Tuning a nanobody against a DUF3783 protein

The target is a DUF3783 domain-containing protein from Lachnospiraceae: MEKKILYIHRKDVDKVNKVRGVAIIRKIRLLSAPEEEILSLPEDAELLKFIGFSPKEVGEFLTDLKKLGIRVDLKCMETEHNRDWSLLQLYKELEEEHQYMTARRQEQQNEENPS

The starting binder is a nanobody (VHH): QVQLVESGGGLVQAGGSLRLSCAASGNISDFRYMGWYRQTPGSQRELVATIGIRNGNFAGNTNYVDSVKGRFTISGDNAKNTVYLQMSSLKPEDTAVYYCNLLRGLFPPDGNYYYWGQGTQVTVSS

Structure prediction before any mutation:
């Protein structure tokens, strides 16, 4: 299956260019979204969707981003579950999942290192 | 390992109703979504409805494919680790094998996204 990404950052054009540059070097196809869907997101919205990647390939791509000082909190793999979601629905679900996972990491750290 | 068992399928006349059940064996607290998908021969599985899981409890947003909105309702029973799909106003195009699943999340790093049930046939006669 052809590897593709959708990367959105509403404000940081330089970051967009760097992420897209990594994709081009790795021969990953760049997807876009309609402007009206992007404008429905918060002004600081950022997200990254992977299509057709193995876990190893995701790790390599994220390692390349890390070498450029780039971190993206809201990430997903495209699956049957989310394939037909609007961009706004995807963003809301990613934001909720990120908040949930952050809270679980904090709870686990408190249990391992109670004060 | 988690296992999923669907039940409640069958033959029903158009306009009728069915309730599907999917019971999960084991602890579901590591999963973010539970839901129903359907498939006809020669087609990809399509999402029907999902419900969010938080700390092992059915909570969070429900989501439906447009073709079933207003006709199907997904709900959960925390005590039984069971999700239900109440299907009303059934149409012949709803005929499919219905699969329930558990999904770990939108970005599980180990790639173990889905646990699928065996499927249950729903046939809607005109």
């Amino acid at each position: 299956m052809e590897k593709k990404i959708l990367y959105i950052h509403r404000k940081d054009v330089d970051k967009v260019n760097k992420v897209r540059g990594v994709a081009i070097i790795r021969k990953i196809r760049l997807l876009s979204a309609p402007e009206e869907e992007i404008l429905s997101l918060p002004e600081d919205a950022e997200l990254l969707k992977f299509i057709g990647f193995s876990p190893k390939e995701v790790g390599e791509f994220l390692t390349d981003l890390k070498k450029l000082g780039i971190r993206v909190d809201l990430k997903c793999m495209e699956t049957e579950h989310n394939r037909d979601w609007s961009l706004l629905q995807l963003y809301k679900e990613l934001e909720e999942e990120h908040q949930y996972m952050t809270a679980r990491r904090q709870e686990q750290q408190n249990e391992e290192n109670p004060s | 390992q988690v296992q999923l068992v669907e039940s409640g399928g069958g033959l029903v006349q158009a306009g009728g109703s069915l309730r599907l059940s999917c019971a999960a064996s084991g602890n579901i607290s590591d999963f973010r979504y539970m839901g129903w998908y359907r498939q006809t021969p020669g087609s990809q599985r399509e999402l029907v409805a999902t419900i969010g899981i938080r700390n092992g409890n059915f909570a969070g947003n429900t989501n439906y494919v447009d073709s079933v909105k207003g006709r199907f309702t997904i709900s959960g029973d925390n005590a039984k680790n069971t999700v239900y799909l109440q299907m009303s106003s059934l149409k012949p195009e709803d005929t499919a094998v219905y699969y329930c699943n558990l999904l770990r999340g939108l970005f599980p790093p180990d790639g173990n996204y889905y646990y699928w049930g065996q499927g249950t046939q729903v046939t809607v006669s005109s």

The target's site includes a helix carrying the acidic E93, E96 and E97, a hydrophobic patch around V58, L62 and the L74–M77 strand, and a loop bearing E80, H81 and W85. Numbering is sequential along each chain, not by an antibody scheme. All structures and binding effects here are predicted, not measured. Each candidate adds mutations to the template, the best nanobody so far, and is compared with it.

We begin with L106W+P108Y in CDR3. L106 packs against the target's N82, W85, E93, L94 and E97, while P108 has no steady partner. One would expect this candidate, from the prediction, to bind more weakly than the template. No reliable bound structure emerges, so neither mutation can yet be blamed.

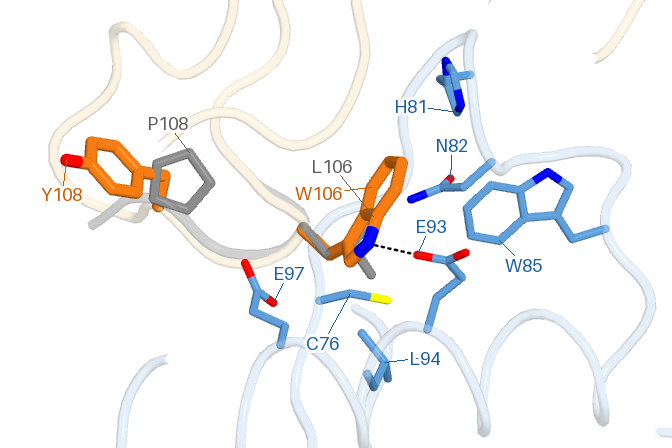
L106W+P108Y near the target's W85, L94 and E97, with old side chains gray, new ones orange and target residues blue. The close-ups each come from a single predicted structure, whose polar contacts are dashed; only those that persist from model to model count as bonds in the text.

Next, P108Y alone replaces that unengaged proline. My guess from the modelling is that it strengthens binding, and it becomes the template. Y108 only grazes the target's M77, but neighboring F107 gains a backbone hydrogen bond to the target's E97. Removing proline's constraint may let the loop settle better.

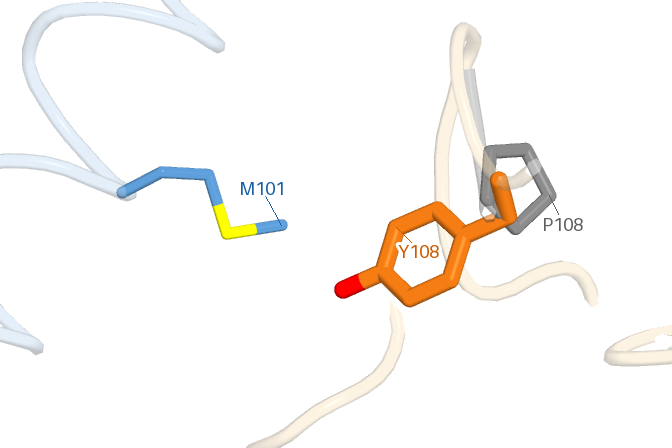
P108Y with the target's M101.

F107L+Y114D changes two CDR3 aromatics. F107 lies against the target's F50, V58, K75 and C76, and Y114 brushes its T79. Put simply, the pair is predicted to make the binder stick more tightly, and both are carried forward. The binder shifts: L107 settles against the target's L74, L94, E97 and H98, D114 hydrogen-bonds to its H81, and framework R45 forms a salt bridge with its E80. Y108 now covers part of the hydrophobic patch that F107 left. The gain may come from this rearrangement, and neither mutation can claim it alone.

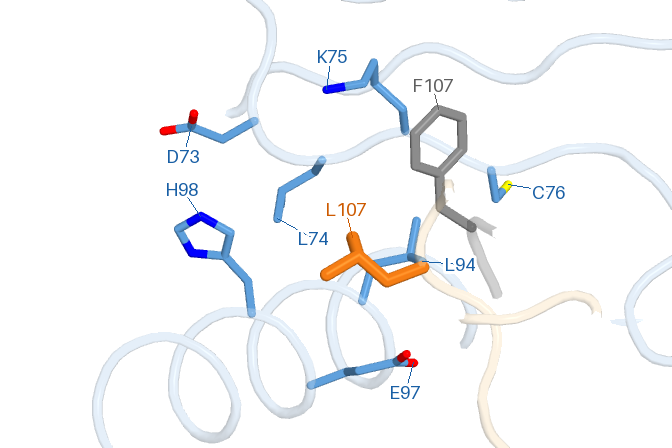
F107L with the target's L74, L94, E97 and H98.

L106W now comes by itself. In this template, L106 rests on the target's W85, and its backbone hydrogen-bonds to E97. One would expect far weaker binding, and the leucine stays. The candidate has no dependable docked position, which suggests that an indole ring is too bulky here.

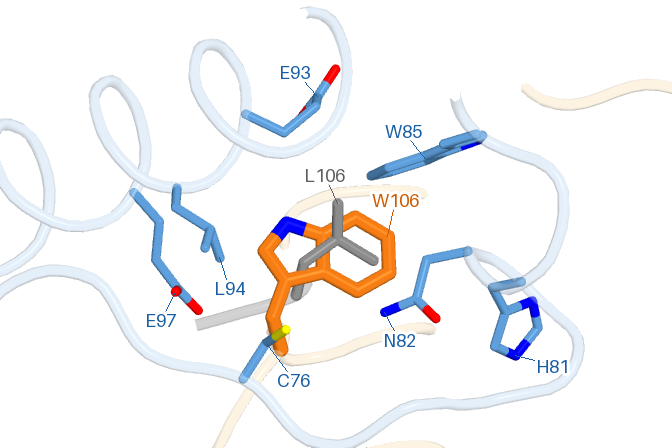
L106W with the target's N82, W85, L94 and E97.

R32V+N101T spans CDR1 and CDR3. R32 forms salt bridges with the target's E96 and E97, while N101 skims its H81. My guess, going by the prediction, is that the pair greatly weakens binding. V32 still rests on E97, T101 has no stable contact, and the binder shifts, losing its framework contacts from Y37 to H81 and R45 to E80. Giving up salt bridges with little in return probably contributes.

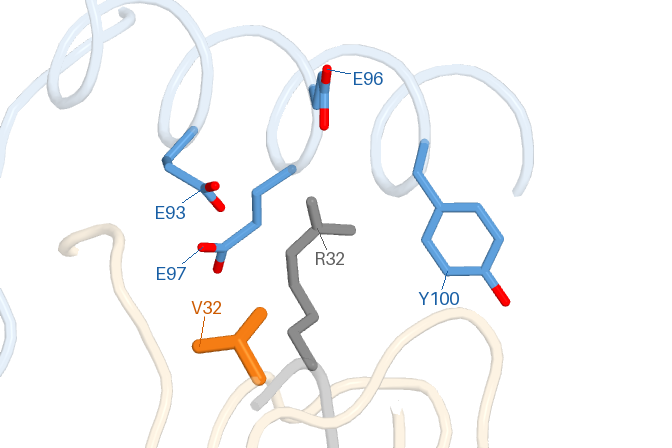
R32V with the target's E96, E97 and Y100.

R32K+N101D revisits the same residues, the arginine paired with the target's glutamates and the asparagine near its H81. Put simply, the modelled binder sticks less tightly. D101 gains a hydrogen bond to H81, but K32 hardly reaches E97 and Y100. Keeping a positive charge evidently does not guarantee keeping a salt bridge.

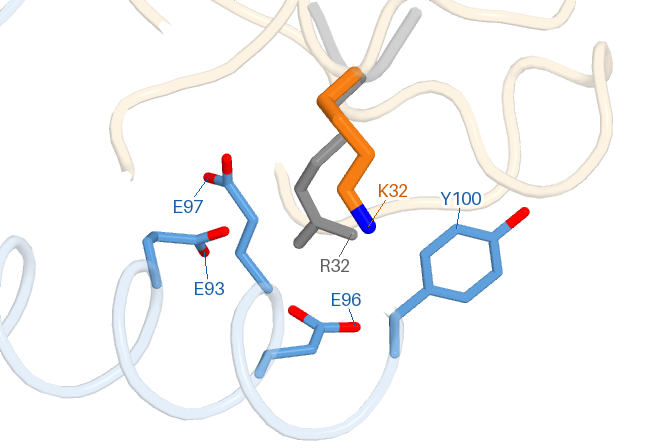
R32K with the target's E96, E97 and Y100.

In N101R+Y108D, N101 is the light contact with the target's H81. Y108 packs against the target's V58, L62, K75 and M77 and shares a backbone hydrogen bond with K75. One would expect this candidate to bind much more weakly. No convincing complex is predicted. Aspartate would suit that hydrophobic patch poorly, though R101 may also interfere.

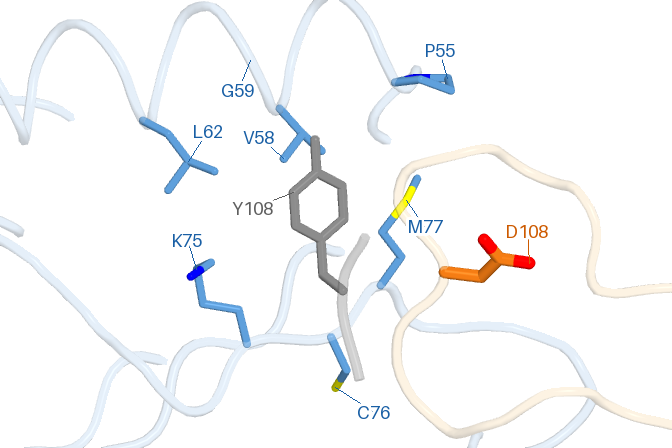
Y108D laid onto the template's pose, with the target's V58, L62, K75 and M77.

R54N alters a CDR2 arginine that forms salt bridges with the target's E93 and E96. My guess from the computation is that it weakens binding. N54 finds no lasting partner, and the binder's R32 also loses its bridge to E97. Asparagine seems too short, and lacks the charge, to engage this acidic helix.

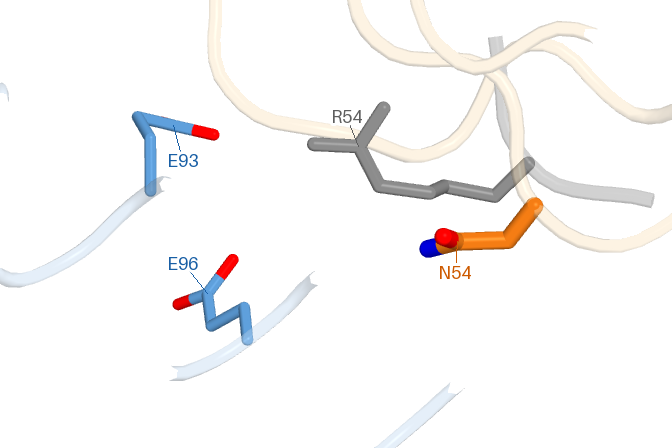
R54N with the target's E93 and E96.

G105R+Y108H replaces a CDR3 glycine that just meets the target's E97, along with the tyrosine on the hydrophobic patch. Put simply, the binder is predicted to stick far less tightly. Its placement becomes uncertain. Arginine might crowd the loop, or the smaller, more polar histidine might cover the patch poorly.

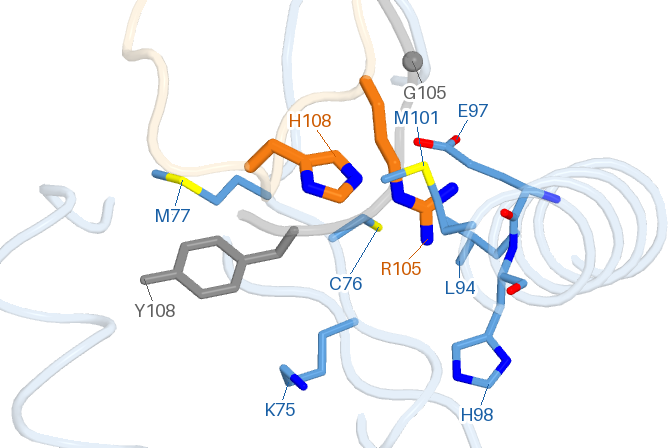
G105R+Y108H laid onto the template's pose, with the target's K75, M77, E97 and M101.

G105S by itself adds a small side chain at that glancing contact with the target's E97. One would expect much weaker binding than the template's, so G105 stays. No trustworthy complex forms in the modelling, leaving no contacts to explain the loss.

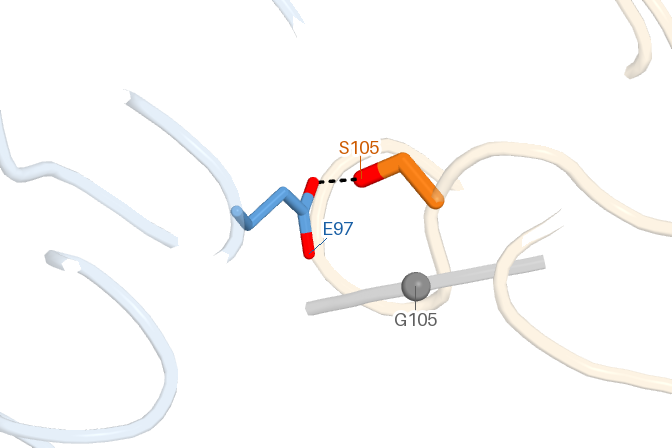
G105S with the target's E97.

D30E+L106F alters a CDR1 salt bridge with the target's R104 and the leucine resting on its W85. My guess from the prediction is that binding weakens sharply. Again the binder has no settled position. This fits the earlier trouble with a ring at 106, although the longer E30 could share the blame.

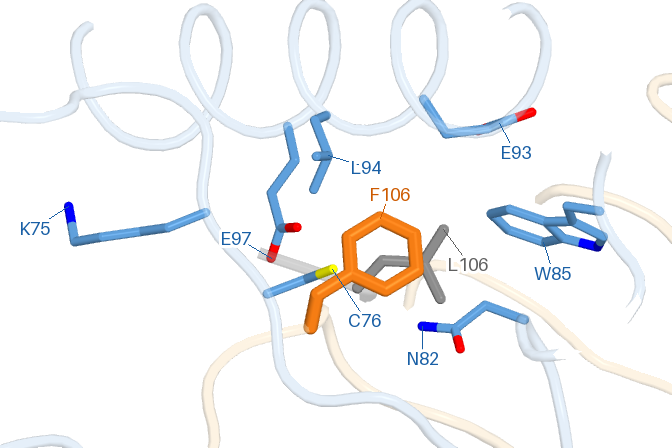
L106F with the target's W85, L94 and E97.

Y108M swaps the tyrosine lying over the target's V58, L62, K75 and M77. Put simply, the modelled binder sticks less tightly. M108 keeps the backbone bond to K75 and reaches the target's F50 and C76, but leaves L62. A flexible hydrophobic chain can occupy the patch, yet the broad, rigid ring appears to fit better.

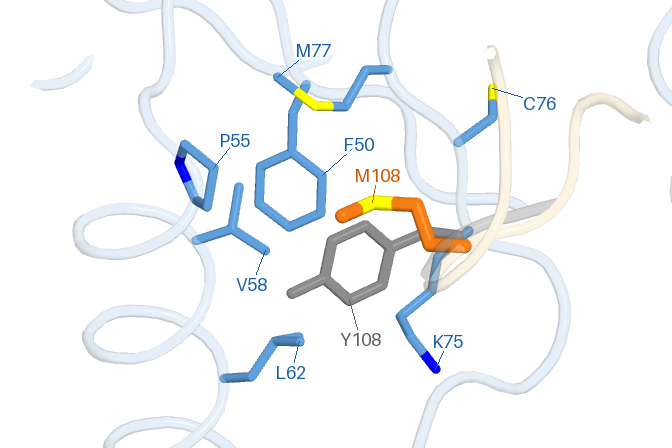
Y108M with the target's F50, V58, L62, K75 and M77.

R32I changes only the arginine bridging the target's E96 and E97. One would expect far weaker binding. In the prediction, I32 scarcely meets E97, and the binder's Y33 stops packing against the target's E93. A short, branched side chain apparently offers too little to replace the bridges.

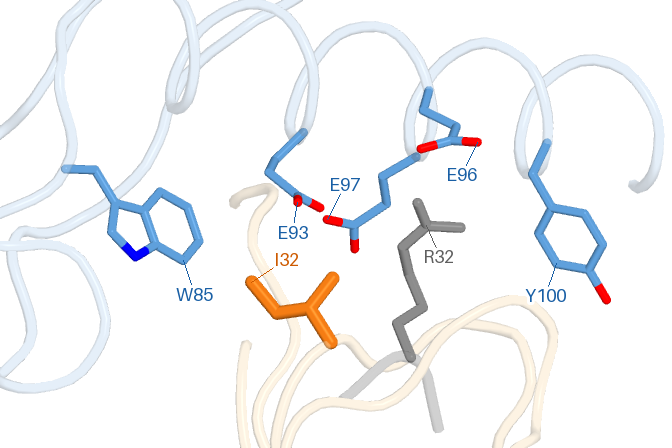
R32I with the target's E93, E96, E97 and Y100.

R32H+Y108Q changes both that bridging arginine and the tyrosine on the target's hydrophobic patch. My guess from the modelling is that it weakens binding greatly. H32 packs against E97 without a salt bridge, Q108 holds no steady contact, and the binder shifts, pulling L106 off the target's W85. Loosening two anchors together is the likely cost.

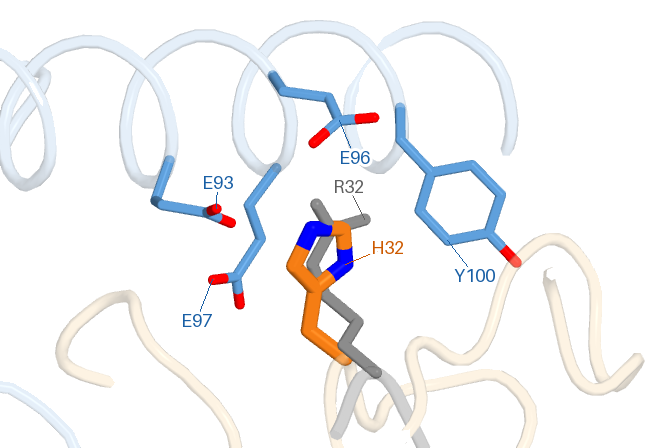
R32H with the target's E96, E97 and Y100.

R54M+L106N replaces the arginine paired with the target's E93 and E96 and the leucine on its W85. Put simply, the binder is predicted to stick much less tightly. M54 only brushes the target's E96 and Y100, while N106 hydrogen-bonds to its N82, E97 and M77 backbone. These bonds may not repay the lost salt bridges or the cost of stripping water from an amide.

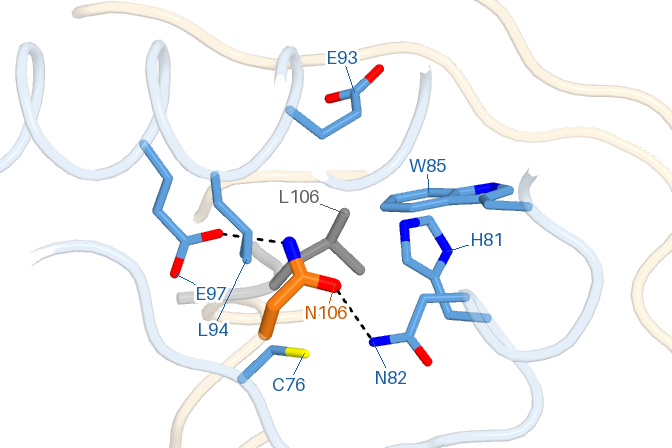
L106N with the target's N82, W85, L94 and E97.

R32W+G105S changes the arginine bridging the target's E96 and E97 and the glycine beside E97. One would expect this candidate to bind more tightly, and it becomes the template. W32 spreads across the target's E96, E97, Y100 and M101, S105 hydrogen-bonds to E97, and the binder's R54 and N55 pick up contacts with Y100. The broad indole may make up for the salt bridges where smaller replacements could not. Since G105S fared badly alone and R32W is untested alone, the gain belongs to the pair.

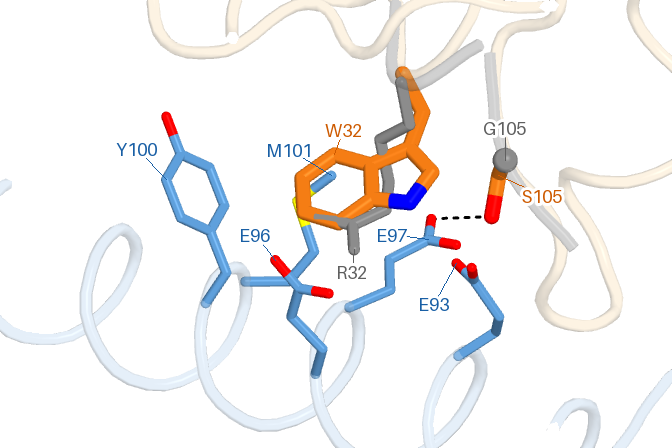
R32W+G105S with the target's E96, E97, Y100 and M101.

L107N replaces the leucine tucked among the target's L74, L94, E97 and H98. My guess from the prediction is that it weakens binding severely. N107 hydrogen-bonds to E97 and the L94 backbone, but loses the packing against L74 and H98. Polar bonds seem a poor substitute for filling this pocket with a hydrophobic group.

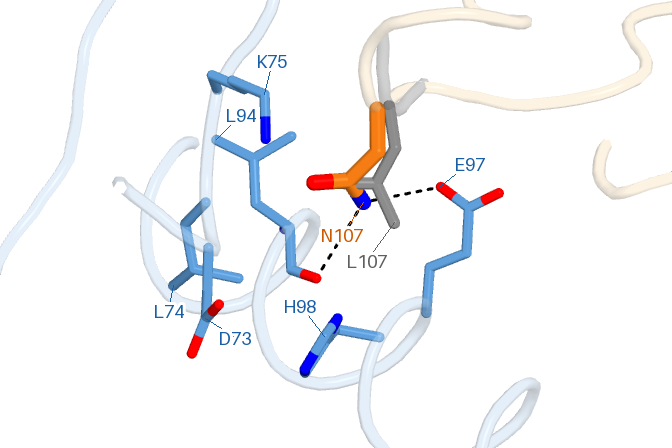
L107N with the target's L74, L94, E97 and H98.

Y33L+Y108R removes two tyrosines. Y33 in CDR1 packs against and hydrogen-bonds to the target's E93, and Y108 covers its hydrophobic patch. Put simply, the modelled binder sticks far less tightly. L33 merely grazes the target's W85, and R108 makes no stable contact. Leucine has no hydroxyl to offer E93, and a charge is ill suited to the patch, so both probably hurt.

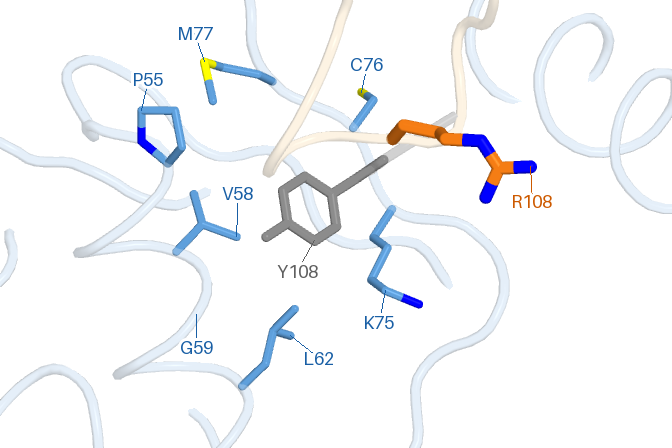
Y108R with the target's V58, L62, K75 and M77.

The best design carries R32W+G105S+F107L+P108Y+Y114D. It has a confidently modelled interface and is predicted to bind far more tightly than the starting nanobody.

Its sequence is: QVQLVESGGGLVQAGGSLRLSCAASGNISDFWYMGWYRQTPGSQRELVATIGIRNGNFAGNTNYVDSVKGRFTISGDNAKNTVYLQMSSLKPEDTAVYYCNLLRSLLYPDGNYDYWGQGTQVTVSS

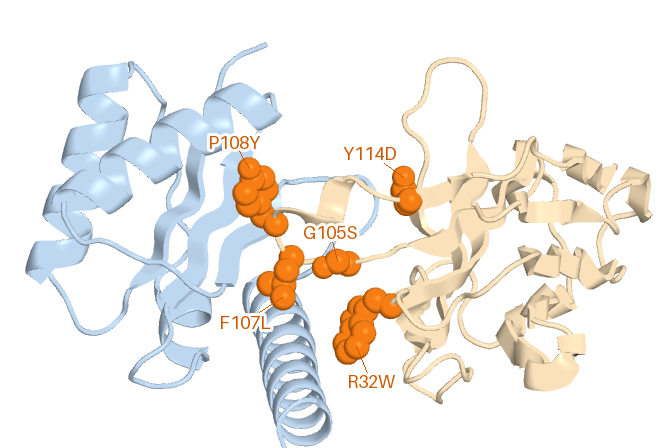
The final complex, with the target pale blue, the binder pale orange and side chains that differ from the start as orange spheres.

The predictions favor a binder whose CDR3 supplies well-fitted hydrophobic side chains: L106 against the target's W85, L107 in the pocket by L74, L94 and H98, and Y108 over V58, L62 and M77. They disfavor aromatic bulk at 106 and a polar amide at 107. At 108, methionine falls short of tyrosine, and every candidate with a charged or more polar replacement fares badly, though each also carries a second mutation.

Along the target's acidic helix, the predictions favor a long, positive R54 for E96 and a hydrogen-bonding Y33 for E93. Position 32 does best with reach or breadth, either arginine or tryptophan accompanied by S105, and the smaller replacements tried there are best avoided, as is serine at 105 on its own. At the target's E80 and H81, the favored design combines charged partners, R45 and D114, with aromatic packing from framework Y37 and W116. Throughout, new hydrogen bonds are no assurance of better predicted binding when they come at the expense of good packing or a salt bridge.